# Side-chain substitutions in a minibinder against ErpA

A phenylalanine on a strand of iron-sulfur cluster insertion protein ErpA 1, from *Methylococcus capsulatus*, offers a partner two kinds of contact: a backbone to pair with and an aromatic ring to lean against. A 64-residue minibinder lays an N-terminal loop along this strand and sets its third helix beside a helix of the target. All structures and binding outcomes described here are computational predictions, and none is a measurement.

Target sequence: MTSIVDLTPSEPALIFTGNAAAKVSELIAEEGNPALKLRVYVSGGGCSGMQYGFAFEEAVNEDDTTVEKDGVVLLVDPTSLQYLQGAEIDYQEGLEGSRFVIKNPNATSSCSCGSSFSVDGGASCSSH

Starting binder: SPPPPVFYQNQSPEEVIRQAEELADERAKSEEARRRVYEIIDEIRRDPSLATDGMLRILAILNR

Folding the sequences together gives this model.
């Protein structure tokens, strides 16, 4: 008999909007590979010290966090999750192009470029 | 095994094109896949605002 594990109703680890899910679903359908999933990374090397990266994968690792929206699965490894916990990933299209837009509560500041951010210990954009 | 290719959104269209050319040479499993990737590269050259959409399409094509 397994004991009952405390199943905390989770805050979503990461929010993937309907716009973002629709875009990724379109890409997956165009390829005809329903096993594809979107992996999101946080990595160093951005103008504020961290940057967001994206990849497609078919495999899910045991330690991945997964989020499903509208039939699309998003994956985050544990290292990246510490920077992405509670973030919202959206996709916006505009005349200058399309991009993912990330609202990240862990960012203490964001670069004006919008693709990088700082966290605890990074005081990047504090005075310009 | 090599890590999956990652698109970093703050790359310039020129950097995207360079990465896409390298990936086509390293990862395309068929001449048809390679050709599809180079067609997308040409689209980005003609309209750099397509760099993000194009690179995502390329990553999906080149996925195993």
């Amino acid at each position: 008999m397994t004991s009952i594990v405390d199943l905390t109703p989770s805050e979503p680890a990461l929010i993937f909007t309907g716009n973002a899910a629709a875009k990724v679903s379109e890409l997956i359908a165009e390829e005809g590979n329903p096993a594809l999933k979107l992996r999101v990374y946080v990595s160093g090397g951005g103008c504020s010290g961290m940057q967001y990266g994206f990849a497609f994968e078919e495999a899910v690792n045991e330690d991945d966090t997964t989020v499903e929206k509208d039939g699309v699965v998003l994956l985050v490894d544990p290292t990246s999750l510490q920077y992405l916990q509670g973030a919202e990933i959206d996709y916006q299209e505009g005349l200058e192009g399309s991009r993912f837009v990330i609202k990240n509560p862990n960012a203490t500041s964001s670069c004006s470029c919008g693709s990088s951010f700082s966290v605890d210990g990074g005081a990047s954009c504090s005075s310009h | 095994s090599p890590p999956p290719p990652v698109f970093y959104q703050n790359q310039s269209p020129e950097e995207v094109i360079r990465q896409a050319e390298e990936l086509a040479d390293e990862r395309a499993k068929s001449e048809e896949a390679r050709r599809r990737v180079y067609e997308i590269i040409d689209e980005i050259r003609r309209d750099p605002s397509l760099a993000t959409d194009g690179m995502l399409r390329i990553l999906a094509i080149l996925n195993r």

The phenylalanine is target F54, whose backbone pairs with that of binder F7. Below, residues belong to the binder unless they are assigned to the target. Each design is built on and compared with the reference, the best sequence so far, which is initially the starting binder.

## Design 1: Q9->L, T52->Y, R64->Q

In the loop, Q9 pairs with the backbone of target Y52, lies against target F54, R99 and F100, and hydrogen-bonds to the backbone of the last. T52, in helix 3, touches target S98 and R99 and bonds to the serine's backbone, while the terminal R64 only grazes the target.

With leucine, tyrosine and glutamine in their places, computed binding goes down. L9 keeps the backbone pairing, but the new tyrosine loses the threonine's hydrogen bond and merely brushes target R99. It may be too bulky here, although its effect is not isolated.

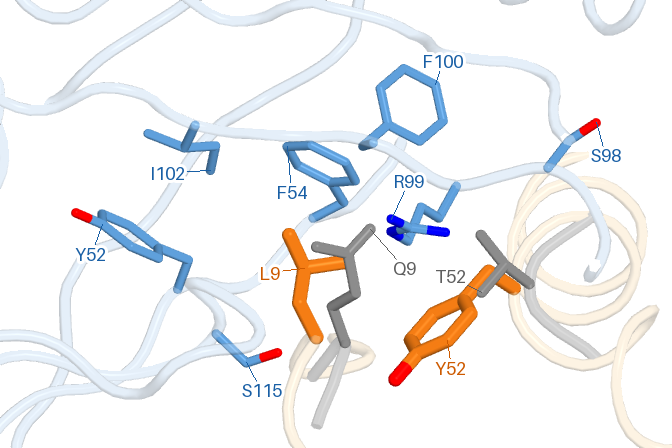
Q9->L and T52->Y near target Y52, F54, S98 and R99, with old side chains in gray, new ones in orange and target residues in blue. Each close-up shows one of several predicted models, with close polar atoms joined by dashes; the text goes by what most predictions agree on, which may be fewer bonds.

## Design 2: Q9->L, A60->I, R64->N

The same replacement of Q9 now accompanies isoleucine for A60, a helix 3 residue that touches only target F56, and asparagine for the loosely engaged R64.

This design outperforms in silico and becomes the reference. I60 reaches target L27, I28, E31, L36 and F56, apparently filling a largely hydrophobic space that a methyl group cannot. L9 rests on target Y52, F54 and S115, and N64 hydrogen-bonds to target N33. All three may contribute.

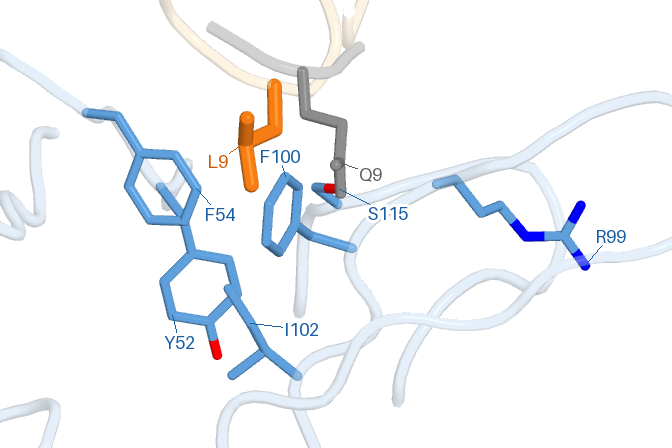
Q9->L beside target Y52, F54, R99 and F100.

## Design 3: E22->R, N63->A

E22, in helix 1, has no lasting contact with the target. N63, at the end of helix 3, touches target L36 and bonds to the backbone of target F56.

Substituting arginine and alanine is computed to be favorable, and both are carried forward. A63 still meets target L36 but lacks the hydrogen bond, and R22 stays off the interface, so the contacts do not explain the gain.

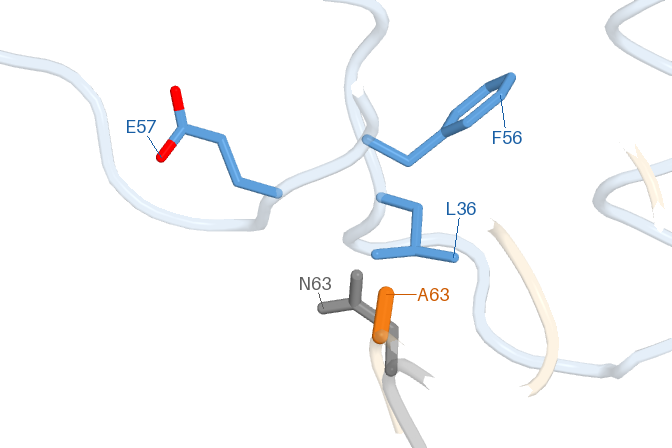
N63->A next to target L36, F56 and E57.

## Design 4: L56->M, L59->W

Two leucines of helix 3 become methionine and tryptophan. L56 sits among target L27, F54, F56 and F100, and L59 leans on target F56.

The result is less likely to bind, by the model, and is set aside. M56 keeps target L27 and F100 and adds target Y91, but leaves target F54 and F56. W59 finds no new partner despite its size, and N10 loses its bond to target Q51. Leucine plausibly fits this aromatic cluster more closely.

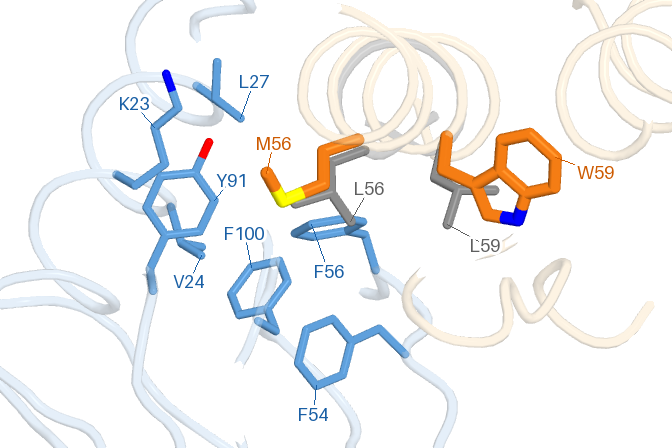
L56->M and L59->W among target L27, F54, F56, Y91 and F100.

## Design 5: L23->Y, R27->Y, A51->K

Tyrosines replace L23 and R27 in helix 1, and lysine replaces A51 in helix 3. None of the old residues steadily touches the target.

Computed binding goes up, making this the reference. The new side chains also lack steady contacts, but elsewhere Y8 meets target Y52, T52 meets target R99 and L59 meets target F54, while P4 leaves target E57. An indirect effect on the binder's shape or seating is possible.

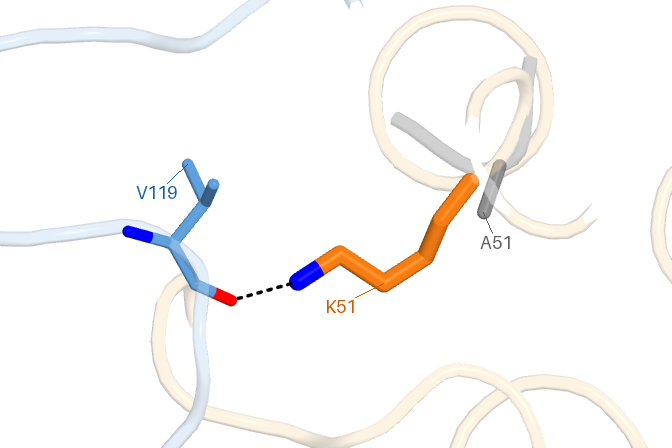
A51->K with target V119.

## Design 6: V6->Y, L9->W, R36->Y

Three positions turn aromatic. In the loop, V6 lies on target Y41 and G53, and L9 on target Y52, F54 and F100. R36, in helix 2, forms a salt bridge with target E31.

The combination underperforms in silico. W9 does reach further, to target I89 and I102, but Y6 loses target G53, and Y8 parts from target S43, Y52 and G53. Y36 offers target E31 a hydrogen bond without an opposing charge. A disturbed loop and the missing salt bridge may outweigh the added burial.

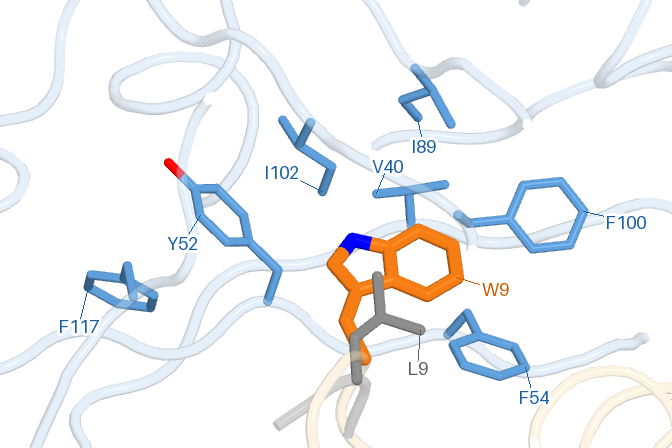
L9->W among target Y52, F54, I89, F100 and I102.

## Design 7: I17->V, E21->R, D25->E

These substitutions shorten one side chain, reverse the charge of another and lengthen a third, all at helix 1 positions without persistent target contacts.

Computed binding is essentially unchanged, and the reference stands. The new residues likewise stay off the target, which probably accounts for the tolerance.

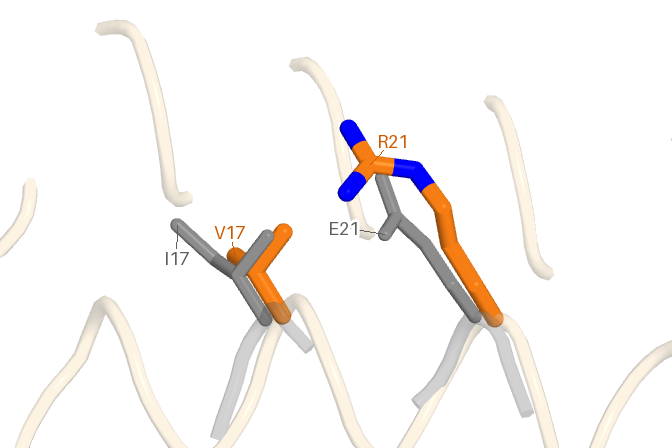
I17->V and E21->R, with no target residue close enough to draw.

## Design 8: V6->S, L56->A

Serine replaces the valine over target Y41 and G53, and alanine replaces the leucine among target L27, F54, F56 and F100.

By the model, this design is far less likely to bind. S6 hydrogen-bonds to target Y41 but leaves target G53, and A56 retains only target F56. Loss of buried nonpolar surface is the likely cost, though the share of each position is unknown.

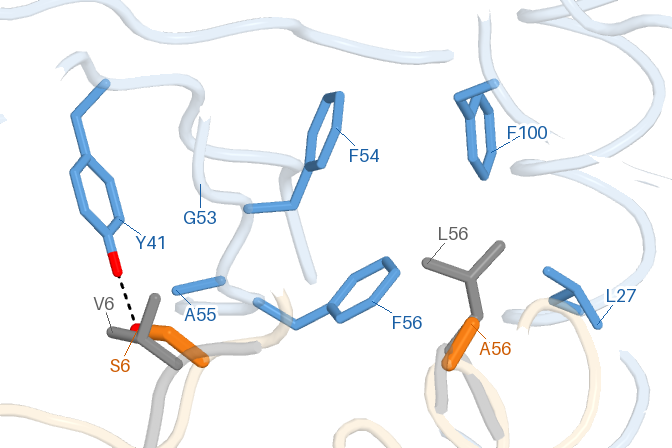
V6->S and L56->A with target L27, Y41, G53, F54, F56 and F100.

## Design 9: V6->I, L9->Q, Y38->R

V6, on target Y41 and G53, grows by one carbon, and L9, against three target aromatic rings, returns to glutamine. Y38, outside the interface in helix 2, becomes arginine.

The design slightly underperforms in silico and is not kept. I6 preserves the valine's contacts. Q9 bonds to the backbone of target F100 but gives up packing against target Y52 and F54, which suggests a modest preference for a nonpolar side chain there.

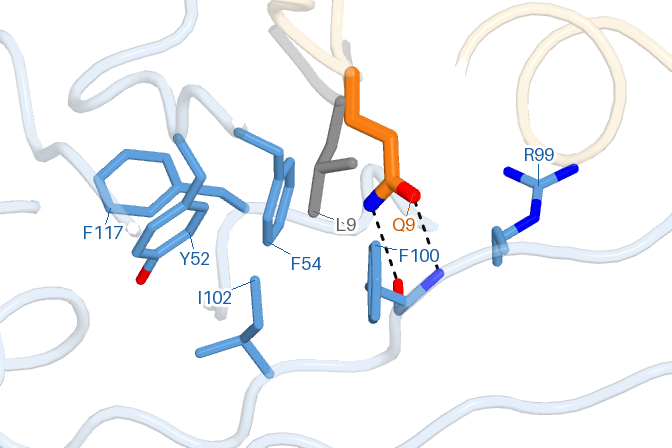
L9->Q near target Y52, F54, R99 and F100.

## Design 10: Y8->T, L9->N, K51->V

Y8 spans target S43, Q51, Y52 and G53, and L9 adjoins target Y52, F54 and F100. Both become small polar residues, while K51, which has no steady partner, becomes valine.

Computed binding goes down sharply. T8 reaches only target Q51, and N9 loses target F100 although its backbone pairing survives. The loop seems to need side-chain coverage of the strand as well as backbone hydrogen bonds.

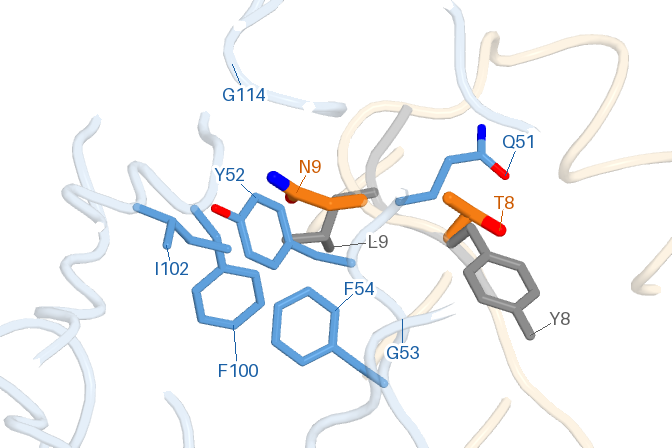
Y8->T and L9->N along target Q51, Y52, G53 and F54.

## Design 11: Y8->H, A63->W

Histidine replaces the tyrosine lying across target S43 and Q51 to G53. Tryptophan replaces A63, which in the reference touches target L36 and F56.

The pair is computed to be strongly unfavorable. Yet H8 hydrogen-bonds to target Y41 and S43, and W63 to target E58, so the contacts give no simple explanation. W63 does leave target F56, and L59 leaves target F54, hinting that the large ring unseats helix 3. The histidine could equally be responsible.

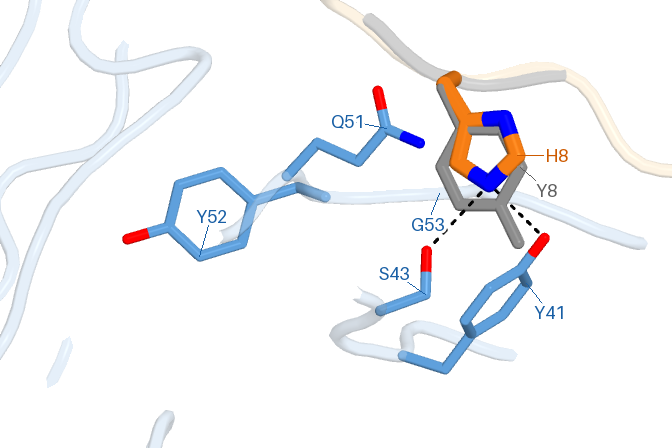
Y8->H with target Y41, S43, Q51, Y52 and G53.

## Design 12: N10->H, Q11->M, R57->L

In the loop, N10 hydrogen-bonds to target Q51, while Q11 has no regular partner. R57, in helix 3, rests on target L27.

Histidine, methionine and leucine at these positions are computed to be about neutral and are not retained. H10 preserves the bond to target Q51, M11 remains unengaged and L57 shifts to target E31. The exchanges appear roughly equivalent.

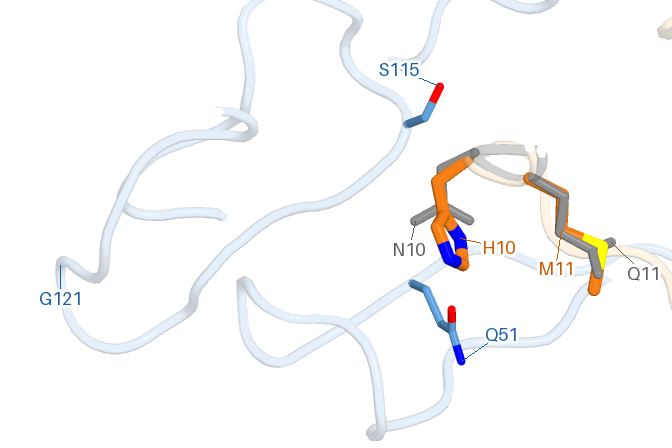
N10->H and Q11->M near target Q51, S115 and G121.

## Design 13: I17->V, K51->M, N64->Q

N64, which hydrogen-bonds to target E31 and N33, is lengthened to glutamine. Valine and methionine replace I17 and K51, both outside the interface.

The model finds this design about as likely to bind as the reference, which stays. Q64 keeps the bond to target N33 and touches target G32, so either amide seems to suit this polar edge.

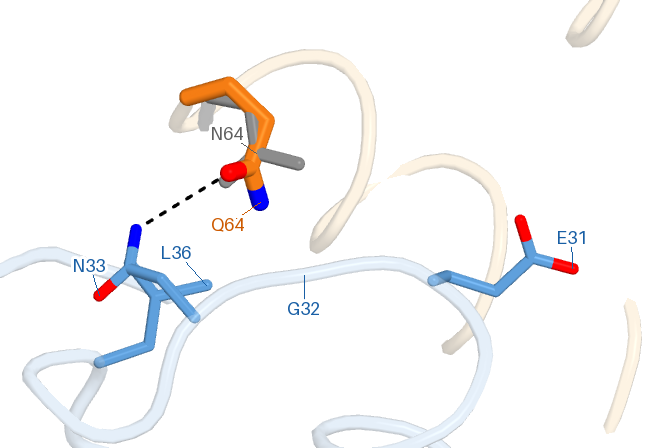
N64->Q beside target E31, G32, N33 and L36.

## Design 14: L9->Q, R22->E, I60->A

Three positions revert to their starting residues. L9 touches target Y52, F54 and F100, R22 has no steady contact, and I60 lies among target L27, I28, E31, L36 and F56.

The reversion is computed to be unfavorable. A60 holds only target F56, and Q9 turns to target R99, F100 and S115, here losing its backbone pairing with target Y52. Because glutamine accompanies only a slight decline in design 9, the vacated space at position 60 probably adds to the loss, although position 22 cannot be excluded.

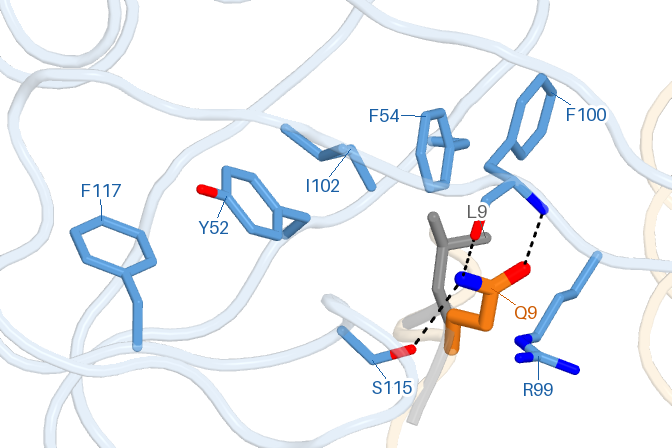
L9->Q with target Y52, F54, R99, F100 and S115.

## Design 15: S49->A, A63->R, N64->R

S49, in helix 3, skims target E96, G97 and S98 and becomes alanine. Arginines replace A63, on target L36 and F56, and N64, bonded to target E31 and N33.

Computed binding holds level, leaving the reference in place. A49 is as peripheral as the serine. R63 bonds to the backbone of target F56 and R64 forms a salt bridge with target E31, but positions 60 and 63 both lose target L36. Polar gains may simply offset lost packing.

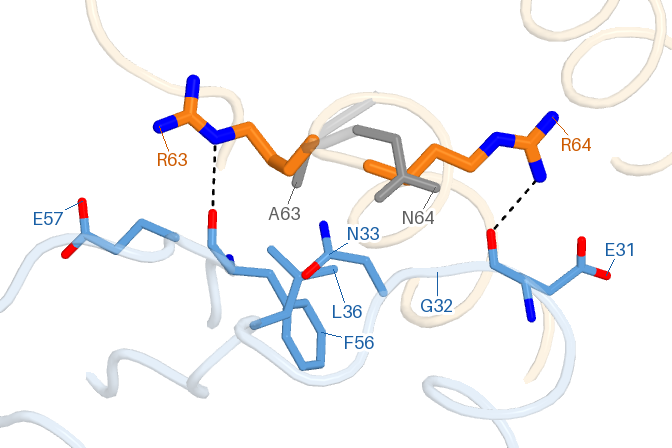
A63->R and N64->R near target E31, N33, L36 and F56.

## Design 16: V6->S, F7->T, L56->I

Serine replaces V6, on target Y41 and G53, and threonine replaces F7, whose backbone pairs with target F54. L56, among target L27, F54, F56 and F100, becomes its isomer isoleucine.

The design underperforms in silico by a wide margin. T7 and I56 keep their predecessors' partners, whereas S6 bonds to target Y41 and leaves target G53, and Y8 no longer lies against target S43, Y52 or G53. A more polar loop may sit poorly on the strand. Both designs with S6 fall steeply, but both also alter L56, so the cause remains open.

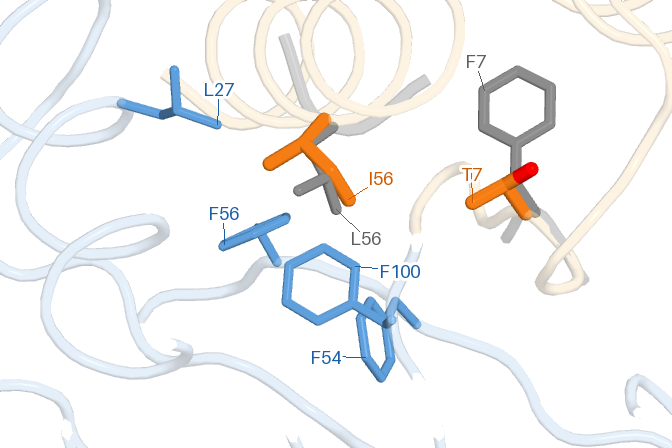
F7->T and L56->I with target L27, F54, F56 and F100.

## The resulting binder and the preferences of the site

Design 5 is the best overall. It carries Q9->L, E22->R, L23->Y, R27->Y, A51->K, A60->I, N63->A and R64->N. By the model it is far more likely to bind than the starting binder, and its interface is predicted with confidence.

Final binder: SPPPPVFYLNQSPEEVIRQAERYADEYAKSEEARRRVYEIIDEIRRDPSLKTDGMLRILIILAN

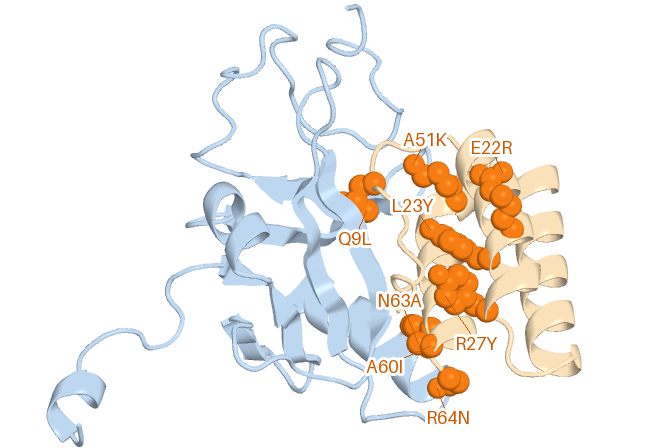
The final complex, with the target in pale blue, the binder in pale orange and side chains that differ from the start as orange spheres.

The predictions favor a loop that pairs with target F54 and Y52 through the backbone at positions 7 and 9 and covers the strand with its side chains: a branched aliphatic residue at 6, tyrosine at 8, leucine at 9 and a hydrogen-bonding partner for target Q51 at 10. On helix 3 they favor leucines at 56 and 59 and isoleucine at 60, which together cover target L27, I28, L36, F54, F56 and F100. Around this core, the best design keeps T52 bonded to target S98, with salt bridges from R36 to target E31 and from D53 to target K23. Position 64 accepts several polar residues, and helix 1 tolerates change and may help indirectly.

Because substitutions always come in groups, these preferences are inferred. The predictions disfavor designs with small polar residues at positions 6 to 9, a replacement for L56, alanine at 60, or bulky aromatics at 6, 9, 52, 59 or 63. New hydrogen bonds do not raise computed binding in the designs that give up close nonpolar packing to make them.